# Substitutions in a minibinder against a DUF4440 protein

A glycine, with no side chain to shield its backbone, lay in a strand at the binding site of the target, a DUF4440 domain-containing protein from a Blastocatellia bacterium.

Target sequence: MKSIFAAAALITVLSLCNLTDKLKPSANSNDRQTTTAEKENSEADREAVKNELMKLEKELTDASFAGDISVLARSIADDYVGTGADGSTQTKNQLLASTKPDKVTKSWTITDAQLVSLSKDSAVLTYVQTQLLRNGRTFRARITDTFVKRDGHWLIQAEQQTIMK

Starting binder, 82 residues: GEEEDLSEEARAVRRRIRRRLMKIFDRIEAQYRAIRDGGASDDEKEDAKLLYDLAKRVVDEFDKTGNYNFKQLMALIAADLE

Folding the sequences together gives this model.
């Protein structure tokens, strides 16, 4: 009952990150320094976005377990699609309507986070979520989130879950 | 209701999902009844009841809407896996 088809079909997004504006040419004789500065700024901008998206994902996961609909509504795109491990799909309205406080999950952690792609207004992030239940059992899932940036704010547009044993 | 407006393919998918949910629910209910009626600690009884309440809510919501919370289904699957 695992579904990975939606996440596996992700199209490589052209990077629209406008990092060249931050790598102003200096009046020096070494083009390698300019290229190196562009590379370092691009890596720093990418890491900053990854950290921002991870923080957002943590906030949304906490809100989901708390049943906090208002937080989810602000950070989930209106054209959101969720894909469950059973192959079913879910709209934003269905996600919000089905979200209730979770009383059985004691804690959760995120590991192995990777920013798979990044452009000006889109990003794909994948990670492993491990949940510890009150009865002492754990489970792990690979989660892939697609983000879009709209009006200066990152929103989740898609999420796919694959159960790991 | 909403189930009756679905294509035959979608109805077949919905039936498969419900069968899996009911297998999980039946095992959790049996565990809950055994813990509730036995000599388990109050903490164990409370934990079993919370899991049973979650399982019941997921099935009830699915029967009413064809929908359920994916994170809560993951918790049920984990509890069922041993």
């Amino acid at each position: 009952m695992k579904s990975i088809f939606a996440a596996a079909a992700l199209i490589t997004v052209l990077s629209l990150c406008n990092l060249t504006d931050k790598l102003k040419p200096s009046a020096n004789s070494n083009d390698r320094q300019t290229t190196t500065a562009e590379k370092e700024n691009s890596e720093a901008d990418r890491e900053a976005v990854k950290n921002e998206l991870m923080k957002l994902e943590k906030e949304l996961t906490d809100a989901s377990f708390a049943g906090d609909i208002s937080v989810l509504a602000r950070s989930i795109a209106d054209d959101y699609v969720g894909t469950g491990a059973d192959g079913s799909t879910q709209t934003k309205n269905q996600l919000l309507a089905s979200t209730k406080p979770d009383k059985v999950t004691k804690s959760w952690t995120i590991t192995d986070a990777q920013l798979v792609s990044l452009s000006k207004d889109s990003a794909v992030l994948t990670y492993v979520q491990t949940q510890l239940l009150r009865n002492g059992r754990t489970f792990r899932a690979r989660i892939t989130d697609t983000f879009v940036k709209r009006d200066g704010h990152w929103l989740i547009q898609a999420e796919q879950q694959t159960i790991m044993k | 209701g909403e189930e009756e407006d679905l294509s035959e393919e979608a109805r077949a998918v919905r039936r498969r999902i419900r069968r899996r949910l009911m297998k999980i629910f039946d095992r959790i209910e049996a565990q809950y009844r055994a813990i509730r009626d036995g000599g388990a600690s109050d903490d164990e009884k409370e934990d079993a009841k919370l899991l049973y309440d979650l399982a019941k809510r997921v099935v009830d919501e699915f029967d009413k809407t064809g929908n359920y919370n994916f994170k809560q289904l993951m918790a049920l699957i984990a509890a069922d896996l041993e």

That glycine was target G84. Each mutant was built on, and compared with, the best design so far, termed the incumbent. All structures, and all gains, losses and ties, were estimated by computation rather than measured.

## 1. K71R

K71R was predicted to outperform the starting design by a wide margin. Both side chains, on binder helix 3, lay against target S64 and F65, although the lysine's salt bridge to target E159 disappeared. The binder shifted, bringing its L50 against target N135 and its L51 against target R137. Arginine may have favored this new seating, and the mutant became the incumbent.

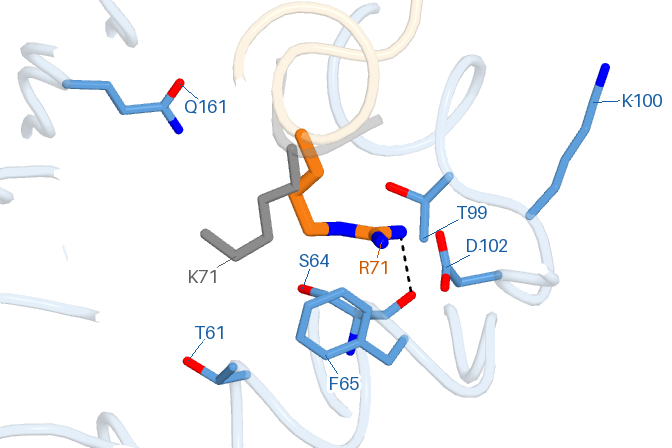
K71R near target S64, F65 and D102, with the old side chain gray, the new one orange and target residues blue. Each close-up shows one of several predicted models, with close polar atoms joined by dashes; the text follows the consensus of the predictions, so the two can differ.

## 2. N69S

With N69S, predicted affinity decreased. The asparagine, in the loop preceding binder helix 3, had hydrogen-bonded to the backbone of target S98. The shorter serine merely touched that residue, which may have loosened the loop in this setting.

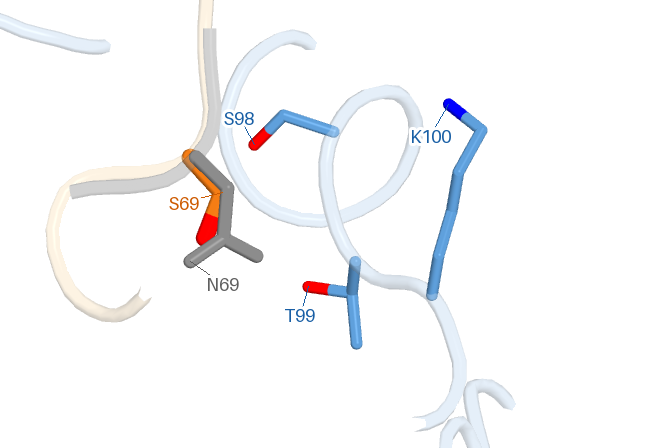
N69S with target S98, T99 and K100.

## 3. I17N+R20H+E61W+L73E

For I17N+R20H+E61W+L73E, the computed binding outlook was strongly negative, and no reliable pose emerged. Binder I17 had grazed target S88, R20 had hydrogen-bonded to target D86 and S88, and E61 had paired with target K100. Binder L73 had rested on target D86, where a glutamate could bring charge repulsion, but no single cause was isolated.

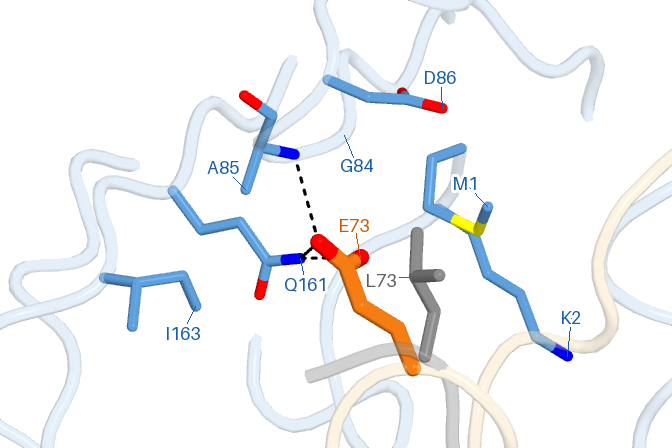
L73E near target G84, A85, D86 and I163.

## 4. R20S+D47Y+I77N+E82W

According to the model, R20S+D47Y+I77N+E82W probably impaired recognition severely, leaving the binder's placement uncertain. The substitutions removed both acids that had paired with target R137 and the arginine that had bonded to target D86 and S88. They also put a polar group where binder I77 had covered target A85, D86 and I163. Any of these could have contributed.

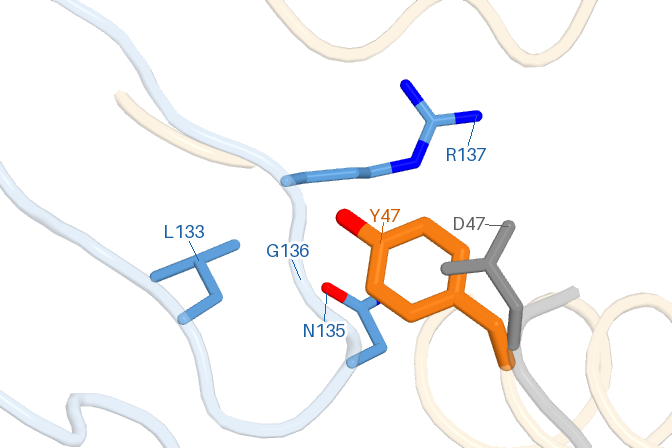
D47Y, laid onto the earlier design's pose, with target L133, N135 and R137.

## 5. Q31E

The binder with Q31E was expected to bind less avidly than the incumbent. The glutamine, on helix 1, had made no lasting target contact, whereas glutamate formed a salt bridge with target R137. However, the pose moved and binder L51 left that arginine, suggesting that the new ion pair came at the expense of the overall fit.

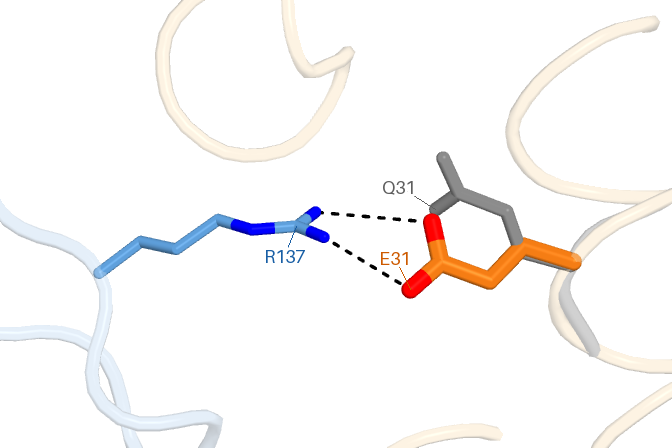
Q31E and target R137, with the old binder laid onto the new pose.

## 6. R71Y

R71Y weakened predicted binding. Tyrosine kept the packing against target S64 and F65, so occupying that surface was apparently insufficient. Since lysine had also fared less well, the reach and hydrogen-bonding capacity of arginine may have mattered beyond charge alone.

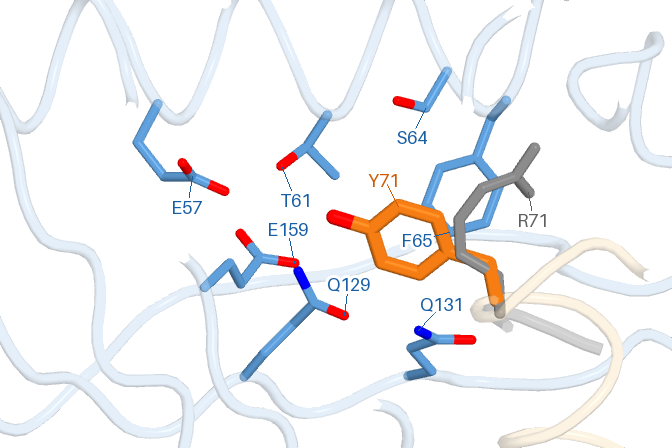
R71Y near target T61, S64, F65 and E159.

## 7. F70R

F70R underperformed the incumbent in the prediction. The phenylalanine, at the start of binder helix 3, had lain across target T83, G84, S88, T89 and Q90. Arginine hydrogen-bonded to target S88 and still met Q90, but left the rest uncovered. A flexible chain probably suited this flat strand surface less well than a ring.

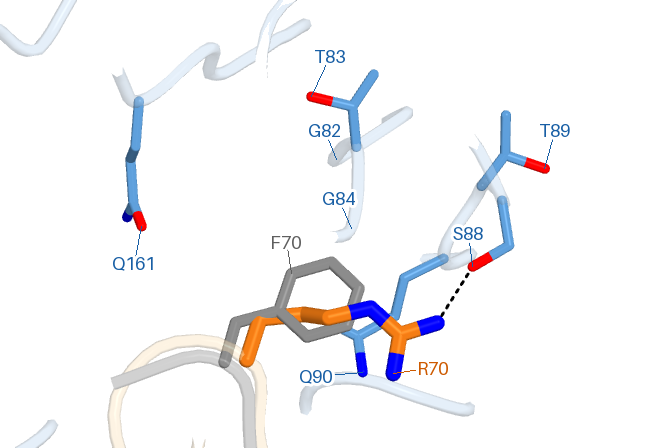
F70R with target T83, G84, S88 and Q90.

## 8. V13N+N69S+F70H+A75P

As a result of V13N+N69S+F70H+A75P, computed affinity increased, and the mutant became the incumbent. Histidine retained most of the phenylalanine's packing while adding hydrogen bonds to the backbone of target G84 and S88 and to the side chains of S88 and Q90. Proline extended the alanine's contact with target F139 to L133.

Binder position 13 stayed off the interface, and binder S69 only brushed target S98. Because N69S alone had been unfavorable, the polar ring and the proline were plausible contributors, although neither was tested separately.

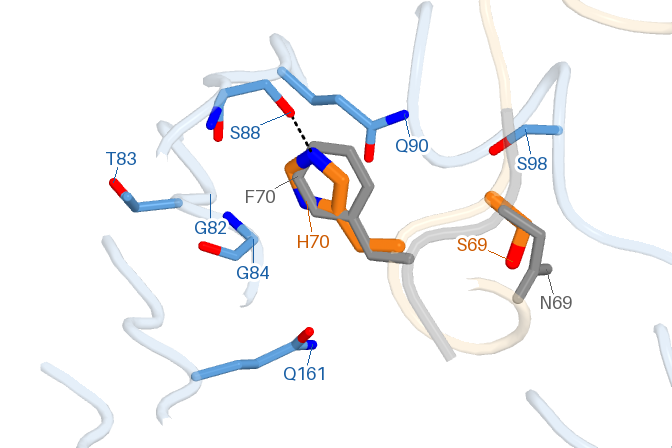
F70H and N69S with target G84, S88, Q90 and S98.

## 9. I77P

The predicted outlook for I77P was very poor. Isoleucine had packed against target A85, D86 and I163, whereas proline made no persistent contact and the pose changed. Unlike position 75, this position apparently needed a longer nonpolar side chain, and proline may also have distorted binder helix 3.

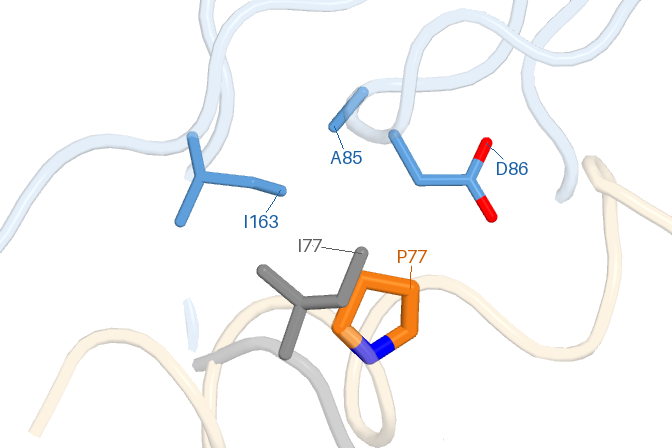
I77P with target A85, D86 and I163.

## 10. A78R

In the model, A78R probably impaired recognition of the target. Arginine preserved the alanine's contact with target F139, reached K165 and hydrogen-bonded to the backbone of M164. These additions brought no benefit, perhaps because they placed a bulky positive group beside a target lysine.

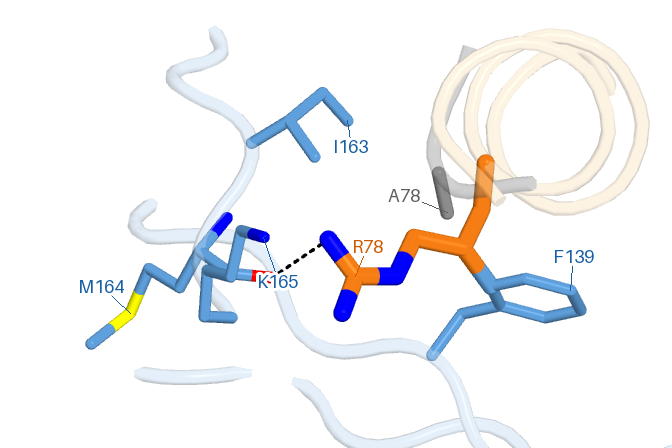
A78R with target F139, I163, M164 and K165.

## 11. L54F

The binder with L54F was expected to bind far less avidly than the incumbent. Both side chains, on helix 2, rested on target V104. The larger ring may have displaced the helix, since binder L50 and L51 lost contact with target N135 and R137, but the contacts did not account for so large a decline.

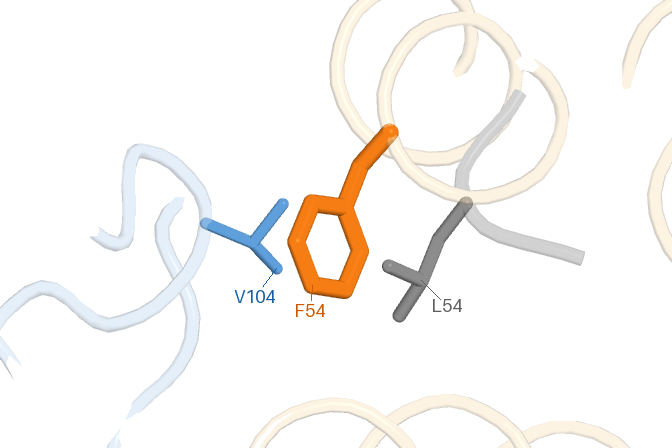
L54F with target V104.

## 12. E82D

E82D had essentially no effect on predicted binding, and the incumbent was retained. The binder's last residue kept its salt bridge to target R137, suggesting that a mobile terminus could accommodate the shorter acid.

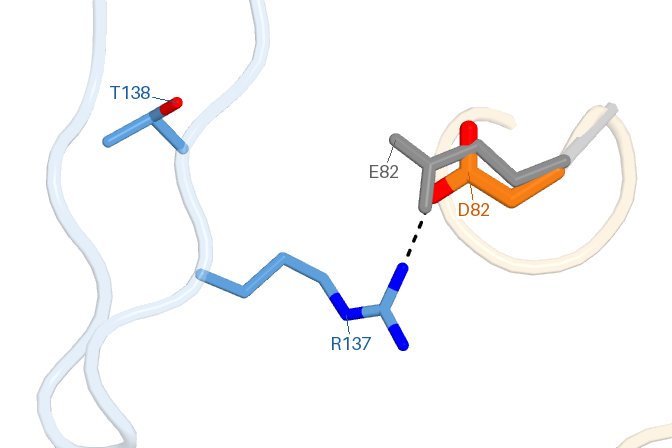
E82D with target R137 and T138.

## 13. R20H

R20H performed much like the incumbent in the calculation and was not carried forward. Either side chain, on binder helix 1, only skimmed target D86. The contacts of binder L50 with target N135 and of L51 with target R137 vanished here too, so their loss alone was unlikely to explain the declines in other mutants.

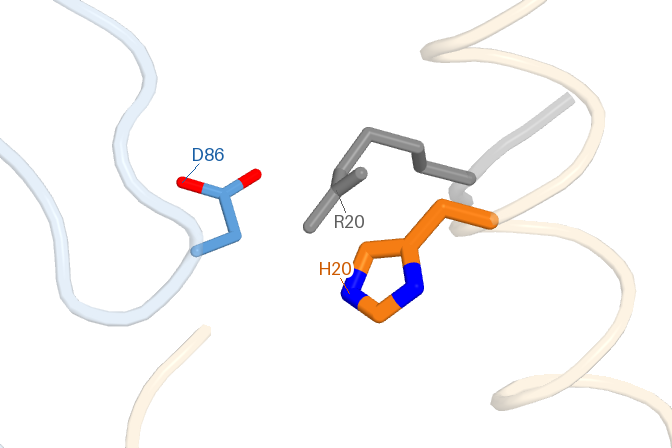
R20H with target D86.

## 14. S69Y+H70S+M74L+A78L

With S69Y+H70S+M74L+A78L, predicted affinity fell sharply. The binder moved, and its Y69 took over much of the histidine's strand surface, hydrogen-bonding to target Y80, E159 and Q161. Binder S70 offered only a backbone bond to target Q161. Neither leucine engaged the target, whereas M74 had covered target F139, Q161 and I163, and A78 had met F139. The tyrosine's new bonds apparently could not offset the combined losses.

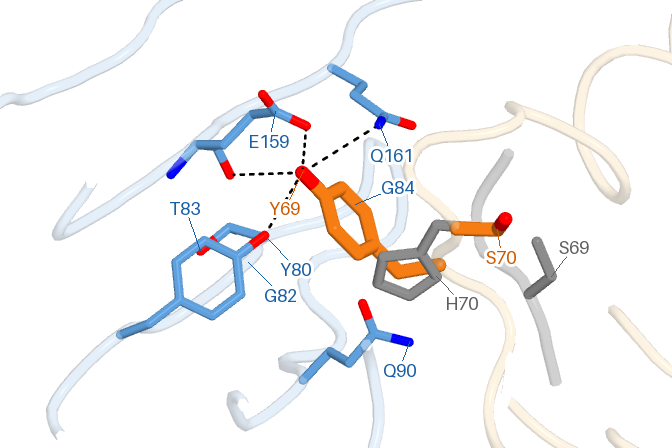
H70S and S69Y with target Y80, G84, Q90, E159 and Q161.

## 15. H70Y

For H70Y, the modelled binding outlook was strongly negative. Tyrosine still lay over target T83 and G84 and bonded to S88, but lacked the histidine's hydrogen bonds to Q90 and the G84 backbone. This suggested that the site favored a compact ring with polar atoms in the ring itself over a longer one with a hydroxyl at its tip.

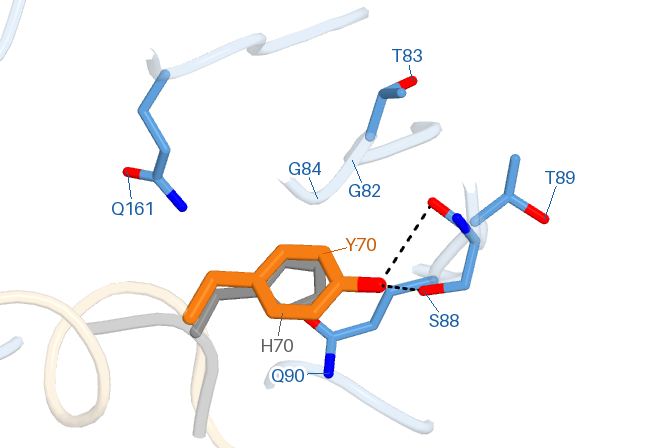
H70Y with target G82, G84, S88 and Q90.

## 16. N67H

The model indicated that N67H probably hindered recognition. The asparagine, in the binder loop before helix 3, had hydrogen-bonded to target Q90 and the backbone of Q94. Histidine kept only the packing on target Q94, presumably because its ring could not reproduce the geometry of the short amide.

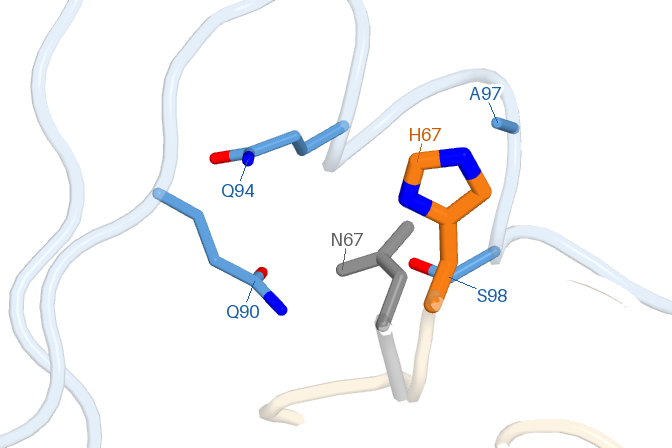
N67H with target Q90, Q94, A97 and S98.

## 17. E46A

The binder with E46A was expected to bind more avidly, and it became the incumbent. Neither residue, on helix 2, made a steady target contact, so the interface offered no explanation. Alanine might have stabilized the helix or eased repulsion from neighboring binder acids.

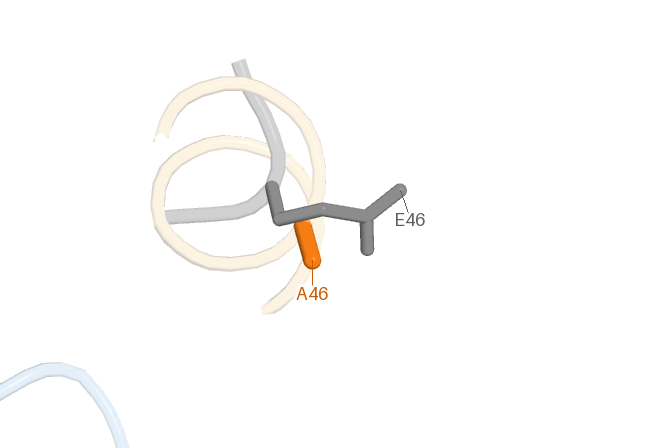
E46A, with no target residue close enough to be drawn.

## 18. L51G+E61D+N67Q+Y68F

L51G+E61D+N67Q+Y68F greatly weakened predicted binding. Glycine gave up the leucine's contact with target R137, while aspartate preserved the salt bridge to target K100. Glutamine lost the asparagine's hydrogen bonds to target Q90 and Q94, and phenylalanine, lacking a hydroxyl, lost the tyrosine's bonds to target D86 and S88. The loop's polar network probably mattered, though glycine could also have destabilized binder helix 2.

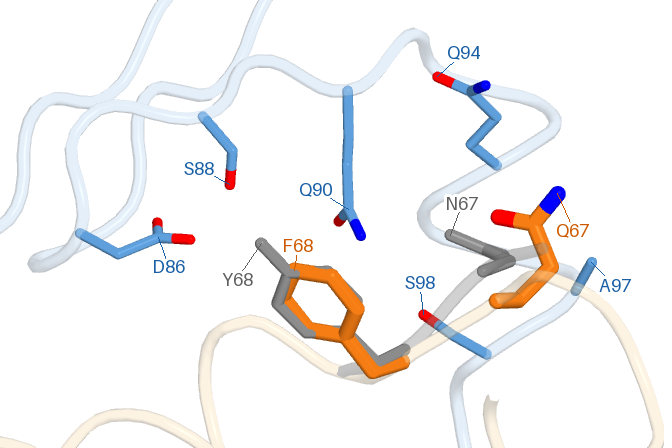
Y68F and N67Q with target D86, S88, Q90 and Q94.

## Final design and target preferences

The best design overall was mutant 17, carrying V13N+E46A+N69S+F70H+K71R+A75P. It had a confidently modelled interface and was predicted to bind far better than the starting design.

Final sequence: GEEEDLSEEARANRRRIRRRLMKIFDRIEAQYRAIRDGGASDDEKADAKLLYDLAKRVVDEFDKTGNYSHRQLMPLIAADLE

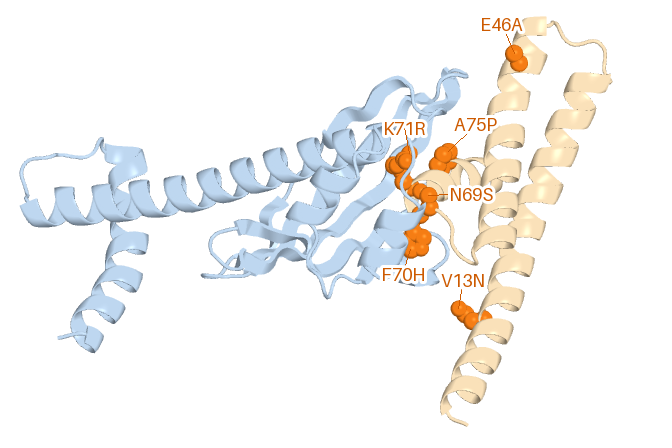
The final complex, with the target pale blue, the binder pale orange and side chains that differ from the start as orange spheres.

The predictions favored an interface centered on binder helix 3 and the loop before it. Position 70 called for a compact ring over target G84, with histidine also bonding to target S88 and Q90. Position 71 favored arginine, which in the final model packed on target S64 and F65, hydrogen-bonded to S64 and the K100 backbone, and paired with D102. The short amide of binder N67 and the hydroxyl of Y68 tied the loop to target D86, S88, Q90 and Q94.

Nonpolar binder residues M74, P75, I77 and A78 suited the patch formed by target L133, F139 and I163, while leucine at 54 suited target V104. Either acid served at binder position 82, opposite target R137.

The predictions disfavored bulkier replacements at binder positions 54, 67 and 78, tyrosine at 70 or 71, arginine at 70, proline at 77 and glutamate at 31. A new salt bridge or hydrogen bond did not by itself improve a design, and the existing fit appeared to matter more.